# Substitutions in a minibinder against a Vibrio D-Ala-D-Ala carboxypeptidase family protein

The starting design was a 94-residue minibinder that laid its first and third helices against a loop-rich surface of a Vibrio metallohydrolase from the D-Ala-D-Ala carboxypeptidase family. Nothing here was measured; every structure and outcome is a prediction.

Target sequence: MEYPENISRRELLRSSKADELGLLNVPVSREHEVHLRNTAWWLQGLRNKLKEKFDREFQIIVSSGYRTPALNTAIKGSRTSSHMKGLAADFRVPGLTVAQVVQFIIEEANGYDQVINEYDSWVHIGLPRKQALKATRLNGKTKYELL

Starting binder: MEDDDLFDLFFPAVQQYNLAAVAALDLFDEDGDPKAAKEFIKELNKTLAKWEKFVEKYSKKGIKDEEDKYYLKQFKKLVKAFKKFIENLMKKLQ

The two are predicted to dock like this:
Amino acid sequence: MEYPENISRRELLRSSKADELGLLNVPVSREHEVHLRNTAWWLQGLRNKLKEKFDREFQIIVSSGYRTPALNTAIKGSRTSSHMKGLAADFRVPGLTVAQVVQFIIEEANGYDQVINEYDSWVHIGLPRKQALKATRLNGKTKYELL
Amino acid sequence: MEDDDLFDLFFPAVQQYNLAAVAALDLFDEDGDPKAAKEFIKELNKTLAKWEKFVEKYSKKGIKDEEDKYYLKQFKKLVKAFKKFIENLMKKLQ
Repeated sequence: MEYPENISRRELLRSSKADELGLLNVPVSREHEVHLRNTAWWLQGLRNKLKEKFDREFQIIVSSGYRTPALNTAIKGSRTSSHMKGLAADFRVPGLTVAQVVQFIIEEANGYDQVINEYDSWVHIGLPRKQALKATRLNGKTKYELL
Repeated sequence: MEDDDLFDLFFPAVQQYNLAAVAALDLFDEDGDPKAAKEFIKELNKTLAKWEKFVEKYSKKGIKDEEDKYYLKQFKKLVKAFKKFIENLMKKLQ
């Protein structure tokens, strides 16, 4: 599973709350692994677009990426949170305000479901479900394999 | 894949680990029942032994698929983390 140059799986899984509670914050399905990797690539794309626009490097600092169901419950997150599916990230971009980043995303980015200016404090991005499957037949039963 | 792959074994184990970690918050609280906590540790050690057997079995198979190699490595890390988790709970009973 290939991750982009500047957005790692580890940073998307990092949670001080999970560490405090002794929880493992790792994806609980192959679908969630695929979603998380795609979220990393989306963030890398945003970083690249910012570099093109402003002719300088920007860092993307992720405060919350994937949340296992146990972690999401512990922080009283929404039962339908896209973070539990690997389809969301909360982040900021040092050197730009949240409003500036949100406006840049509206004008220059594609392939997202939702972008939220959260209290002028962080950006929340939500991504569409993306799934590639192979169906095969074994002993008269259909099996699905994630690609 | 005609047999269960390591992916199908790994993710339920992660969820079982996290359920155990949440349950331990109540059982090893100051108001918790020490006898229930000791029984819980006994059950965790049975689970650990089961997971160690899975790791041994798949380590001997000479796995060539890169995805299966990855999840075997992750399962080994899970087993190591679970063993340390149990050790920490035992310290709380002392």

Helix 1 followed the target's loop from L23 to S29. Binder Y17 and N18 lay against L24, with N18 also touching L23 and hydrogen bonding to the L24 backbone. Binder V14 met V26, Q15 met V28, F11 spread over P27 through R30 and E33, and F7 leaned on R30. From helix 3, E67 formed a salt bridge with target R30, and Y70 hydrogen bonded to target R9.

## L25N

L25N came out ahead in the prediction and became the parent, the design on which further substitutions were made. The helix 1 leucine had only grazed target L21, and the asparagine made no lasting contact. A polar residue may suit this rim better, though the contacts do not explain the gain.

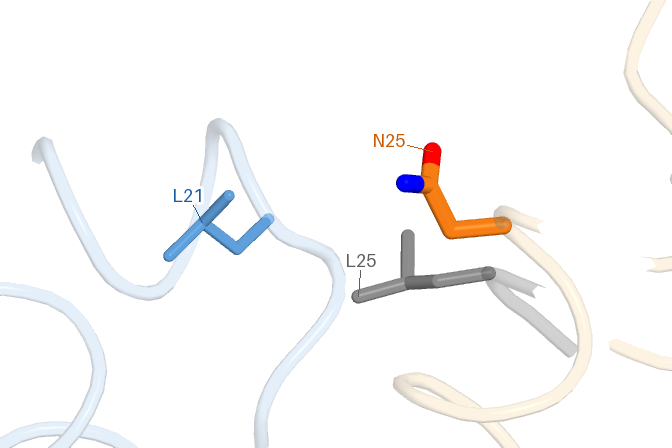
L25N beside target L21, with the old side chain in gray, the new one in orange and target residues in blue. Here and below, any dashes link polar atoms that lie close in one sampled model; a bond that most other predictions lack is treated as absent in the text.

## F7Y

F7Y was predicted to be harmless but no help, and the parent stood. Both rings rested against target R30, so the added hydroxyl apparently contributed little.

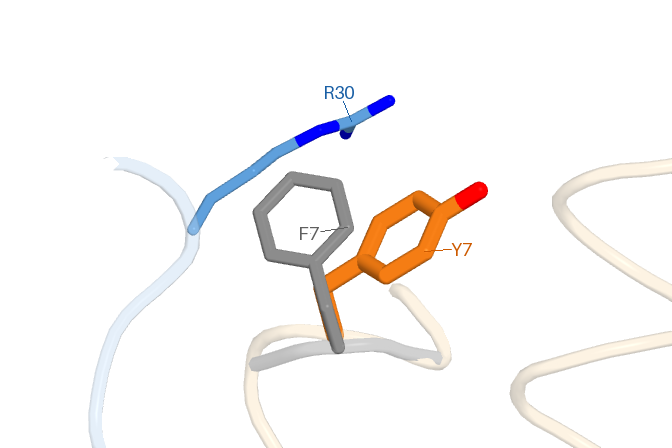
F7Y next to target R30.

## Y17V/E66F

The calculation strongly disfavored Y17V/E66F, which was dropped. Binder Y17 had lain against target L24, whereas E66 on helix 3 had no stable partner. The variant could not be placed reliably on the target. A short, branched valine may have lost the reach to L24 and suited the helix poorly, but the new phenylalanine could share the blame.

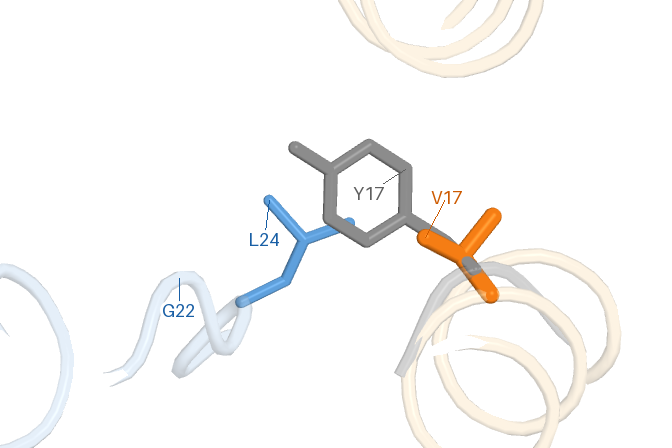
Y17V with target G22 and L24.

## Y17H/V22L

Y17H/V22L was predicted to bind better and was carried forward. Histidine kept the contact with target L24. Binder V22 had scarcely reached target L23, while the longer leucine settled against both L23 and A70; binder Y71 also gained a hydrogen bond to target E33. Fuller hydrophobic packing is a plausible cause, although neither substitution was tested alone.

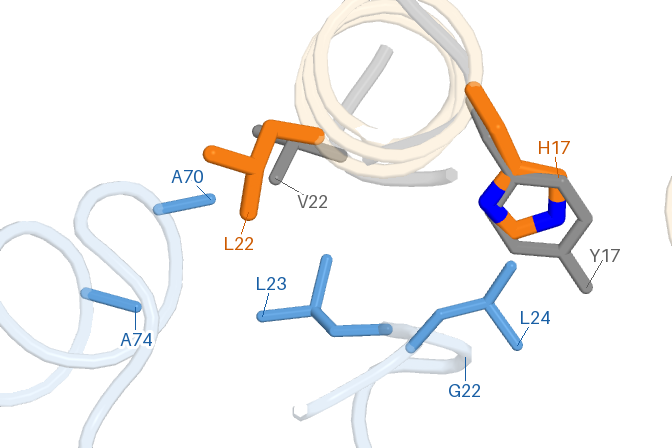
Y17H/V22L among target G22, L23, L24, A70 and A74.

## A81I

A81I finished about level with the parent in the prediction and was not kept. On helix 3, isoleucine turned a glancing contact with target L24 into real packing, and binder H17 gained a hydrogen bond to the target G22 backbone. However, the bonds from binder Y70 and Y71 to target R9 and E33 disappeared, perhaps cancelling the benefit.

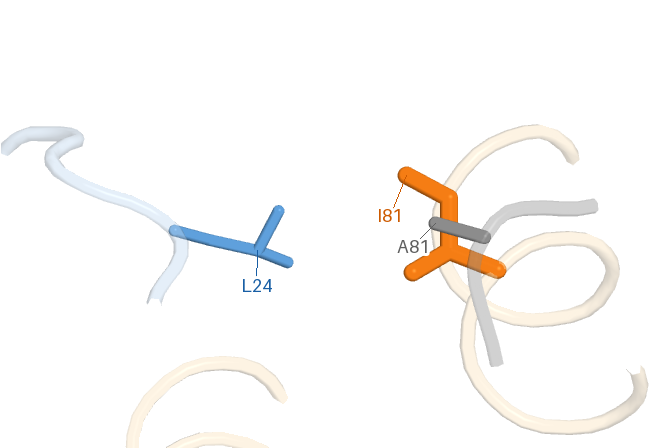
A81I beside target L24.

## D4E/F7Y/N18L

D4E/F7Y/N18L was predicted to be severely damaging and was discarded. No dependable bound arrangement emerged. In the parent, binder loop residue D4 paired with target K141, and N18 nestled among target L23, L24 and A70 while bonding to the L24 backbone. Leucine's side chain cannot make that bond. Since F7Y alone had been neutral, N18L is the likeliest culprit, though D4E cannot be excluded.

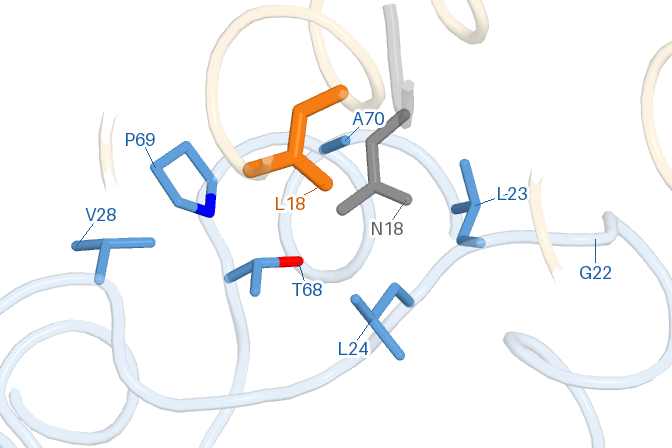
N18L surrounded by target residues including L23, L24 and A70.

## F11L/Y71W

F11L/Y71W was predicted to be tolerated, without displacing the parent. Binder F11 had covered target V28 and S29; leucine reached only V28. Tryptophan on helix 3 exchanged the hydrogen bond to target E33 for packing along V28, S29 and R30. The binder shifted, bringing F10 and V14 onto target V28 and E67 against R30, while F7, Q15 and L22 lost their respective contacts with target R30, V28 and A70. The gains and losses seem to have balanced.

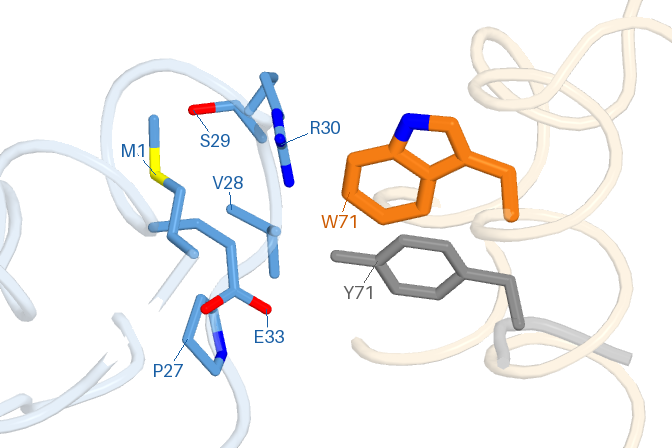
Y71W near target residues including V28, S29, R30 and E33.

## E67W

E67W came out behind in the prediction, so the glutamate stayed. Tryptophan spread across target M1, R30, E33 and V34, but the salt bridge to R30 was gone, and binder L22 came away from target A70. A complementary charge appears to be worth more here than a broad aromatic surface.

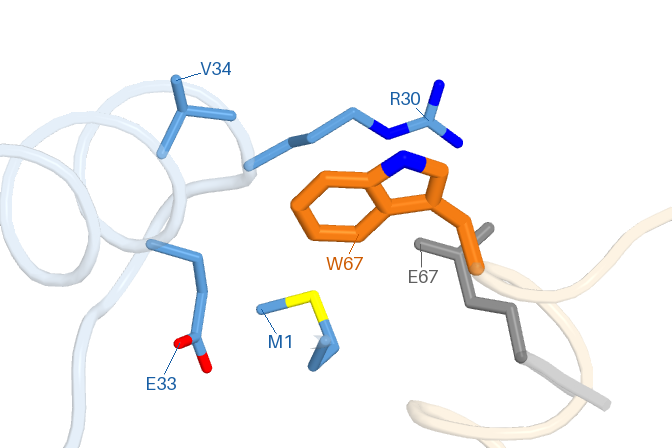
E67W with target M1, R30, E33 and V34.

## Y70F

Y70F was favored by the calculation and became the new parent. Removing the hydroxyl replaced a hydrogen bond to target R9 with ring packing against that arginine. Binder A81 also closed onto target L24, while Y71 lost its bond to target E33. Arginine makes a good partner for aromatic rings, and the original bond may have offered little over hydration.

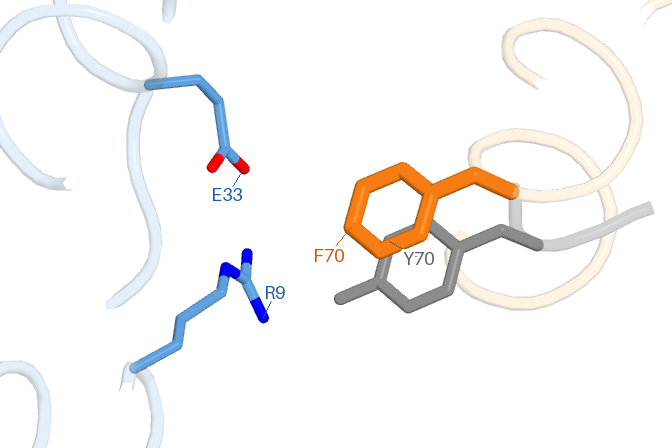
Y70F beside target R9 and E33.

## D8E

D8E made no appreciable difference in the prediction and was left out. Neither acid held a steady contact from this helix 1 position, and a new contact between binder F70 and target M1 brought no evident benefit.

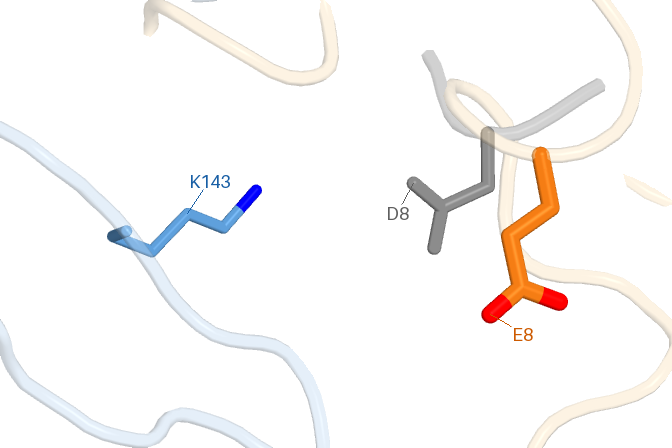
D8E shown with target K143.

## F11P

F11P was predicted to be tolerated, with no advantage, and the parent was retained. Phenylalanine had covered target P27 through R30, whereas proline met only V28. The binder shifted again: F10 and V14 moved onto target V28 and N18 onto L24, as F7 left target R30 and Q15 left V28. Proline usually strains a helix, but this repacking may have compensated.

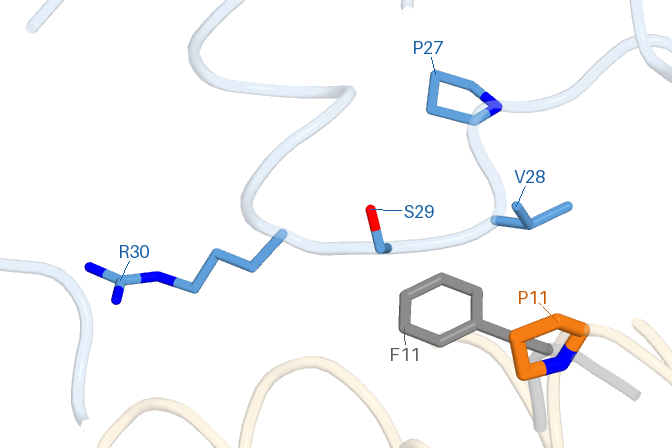
F11P against target P27, V28, S29 and R30.

## A21I

A21I was predicted to bind worse and was set aside. The helix 1 alanine had just brushed target L21, G22 and L23; isoleucine pressed against the last two. Binder F70 and Y71 picked up target M1 and E33, respectively, but A81 lost target L24. The extra bulk may have wedged the helix out of its preferred seat.

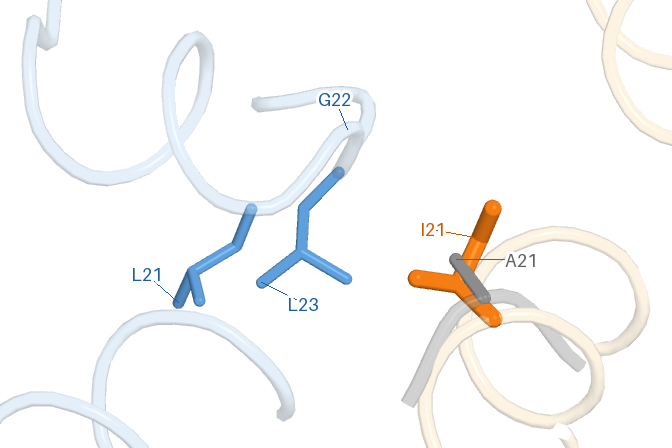
A21I facing target L21, G22 and L23.

## D5N/F7L/F82A

D5N/F7L/F82A was predicted to be advantageous, and all three substitutions passed into the parent. Locally, contacts were only lost: binder loop residue 5 gave up a salt bridge to target K143, and L7 hardly reached target R30, where F7 had packed. Position 82 on helix 3 had no steady contact either way. Elsewhere, binder H17 bonded to the target G22 backbone, and L78 replaced H17 and A81 against target L24. Smaller side chains may have let the helices resettle, but no single substitution can be credited.

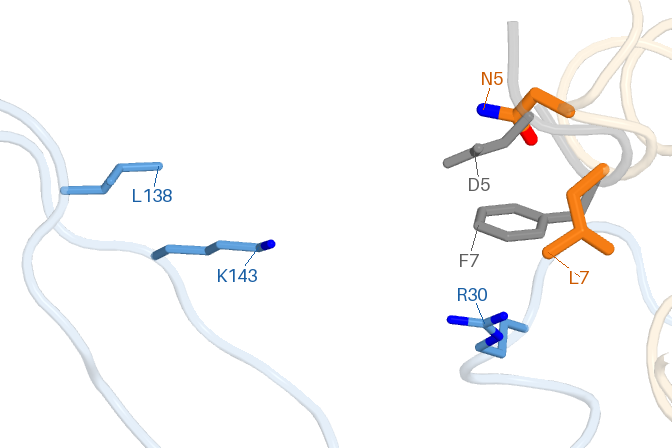
F7L and D5N with target R30, L138 and K143.

## F11Y/Q15I/L22F

The calculation disfavored F11Y/Q15I/L22F, leaving the parent unchanged. Tyrosine preserved the packing over target P27 through R30 and added a bond to the S29 backbone, and isoleucine still met target V28. Phenylalanine, however, abandoned target L23 and lay on A70, T73 and A74. Losing that hold on the loop could be responsible, though the three effects were not separated.

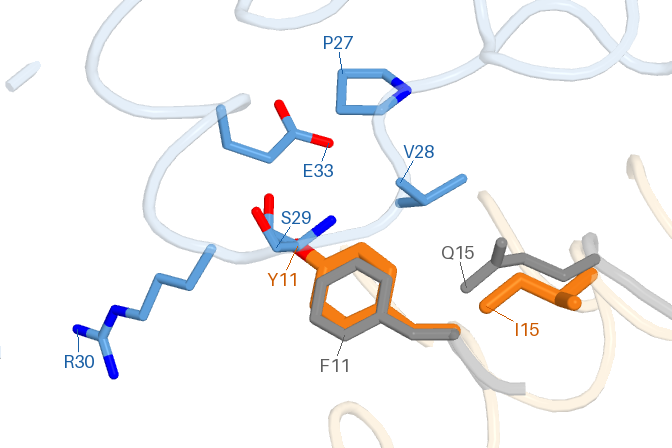
F11Y and Q15I along target P27 through R30 and E33.

## F85K

F85K was predicted to be neutral and was not adopted. Both side chains merely skimmed target L21 and G22 from helix 3, which suggests this position contributes little to the interface.

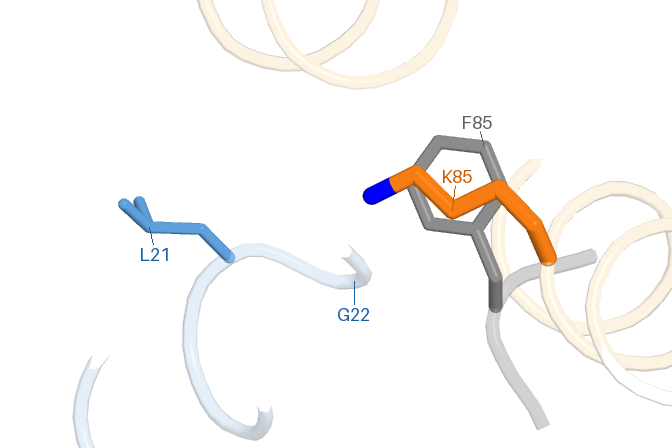
F85K near target L21 and G22.

## Q74K

Q74K was predicted to be harmful and was rejected. The helix 3 glutamine had hydrogen bonded to target R9, and lysine instead put a positive charge beside that arginine. The lost bond and the repulsion probably outweighed new contacts from binder H17 and N18 to target L24, and from Y71 to target E33.

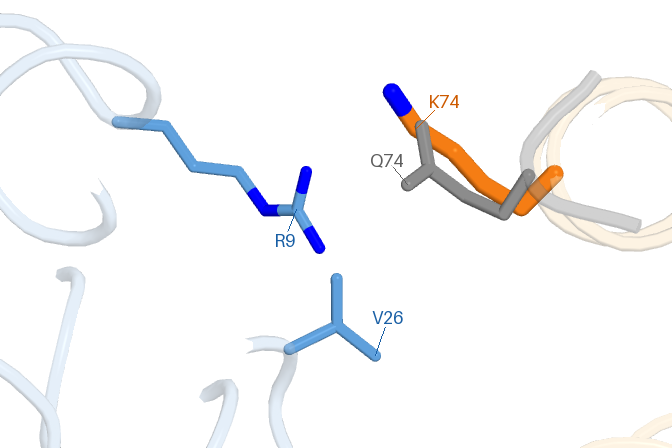
Q74K with target R9 and V26.

## The final design and what the target asks for

The best design combined D5N/F7L/Y17H/V22L/L25N/Y70F/F82A. It came out far ahead of the start in the prediction, with a confidently modelled interface.

Final binder: MEDDNLLDLFFPAVQQHNLAALAANDLFDEDGDPKAAKEFIKELNKTLAKWEKFVEKYSKKGIKDEEDKFYLKQFKKLVKAAKKFIENLMKKLQ

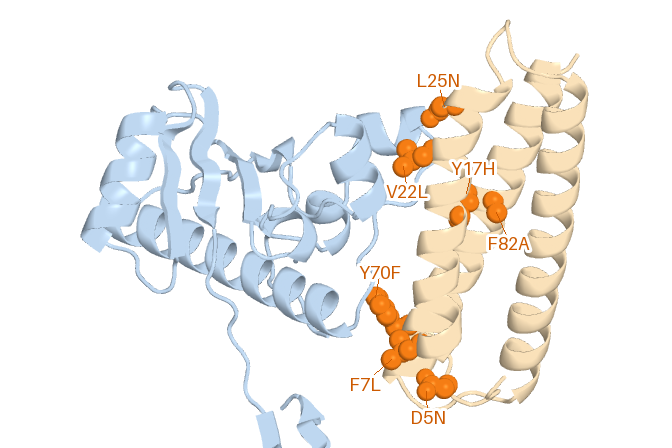
The final complex, with the target in pale blue, the binder in pale orange and side chains that differ from the start as orange spheres.

The predictions favor a binder that grips the target's G22 to S29 loop by both backbone and side chains. On helix 1, H17 and N18 supply hydrogen bonds to the target G22 and L24 backbone, while a leucine at 22 bridges target L23 and A70. Binder V14, Q15 and F11 cover target V26 through R30, although smaller residues at 11 were accommodated by a shift. On helix 3, the favored pattern is hydrophobic L78 against target L24, an acid at 67 opposite target R30, and a phenyl ring at 70 plus a neutral hydrogen-bonding residue at 74 for target R9.

The calculations argue against added bulk at binder position 21, a positive charge at 74, and trading the acid at 67 for a large aromatic. Valine at 17, leucine at 18 and phenylalanine at 22 also deserve caution, though each appeared only alongside other substitutions. More contact alone did not reliably improve predicted binding.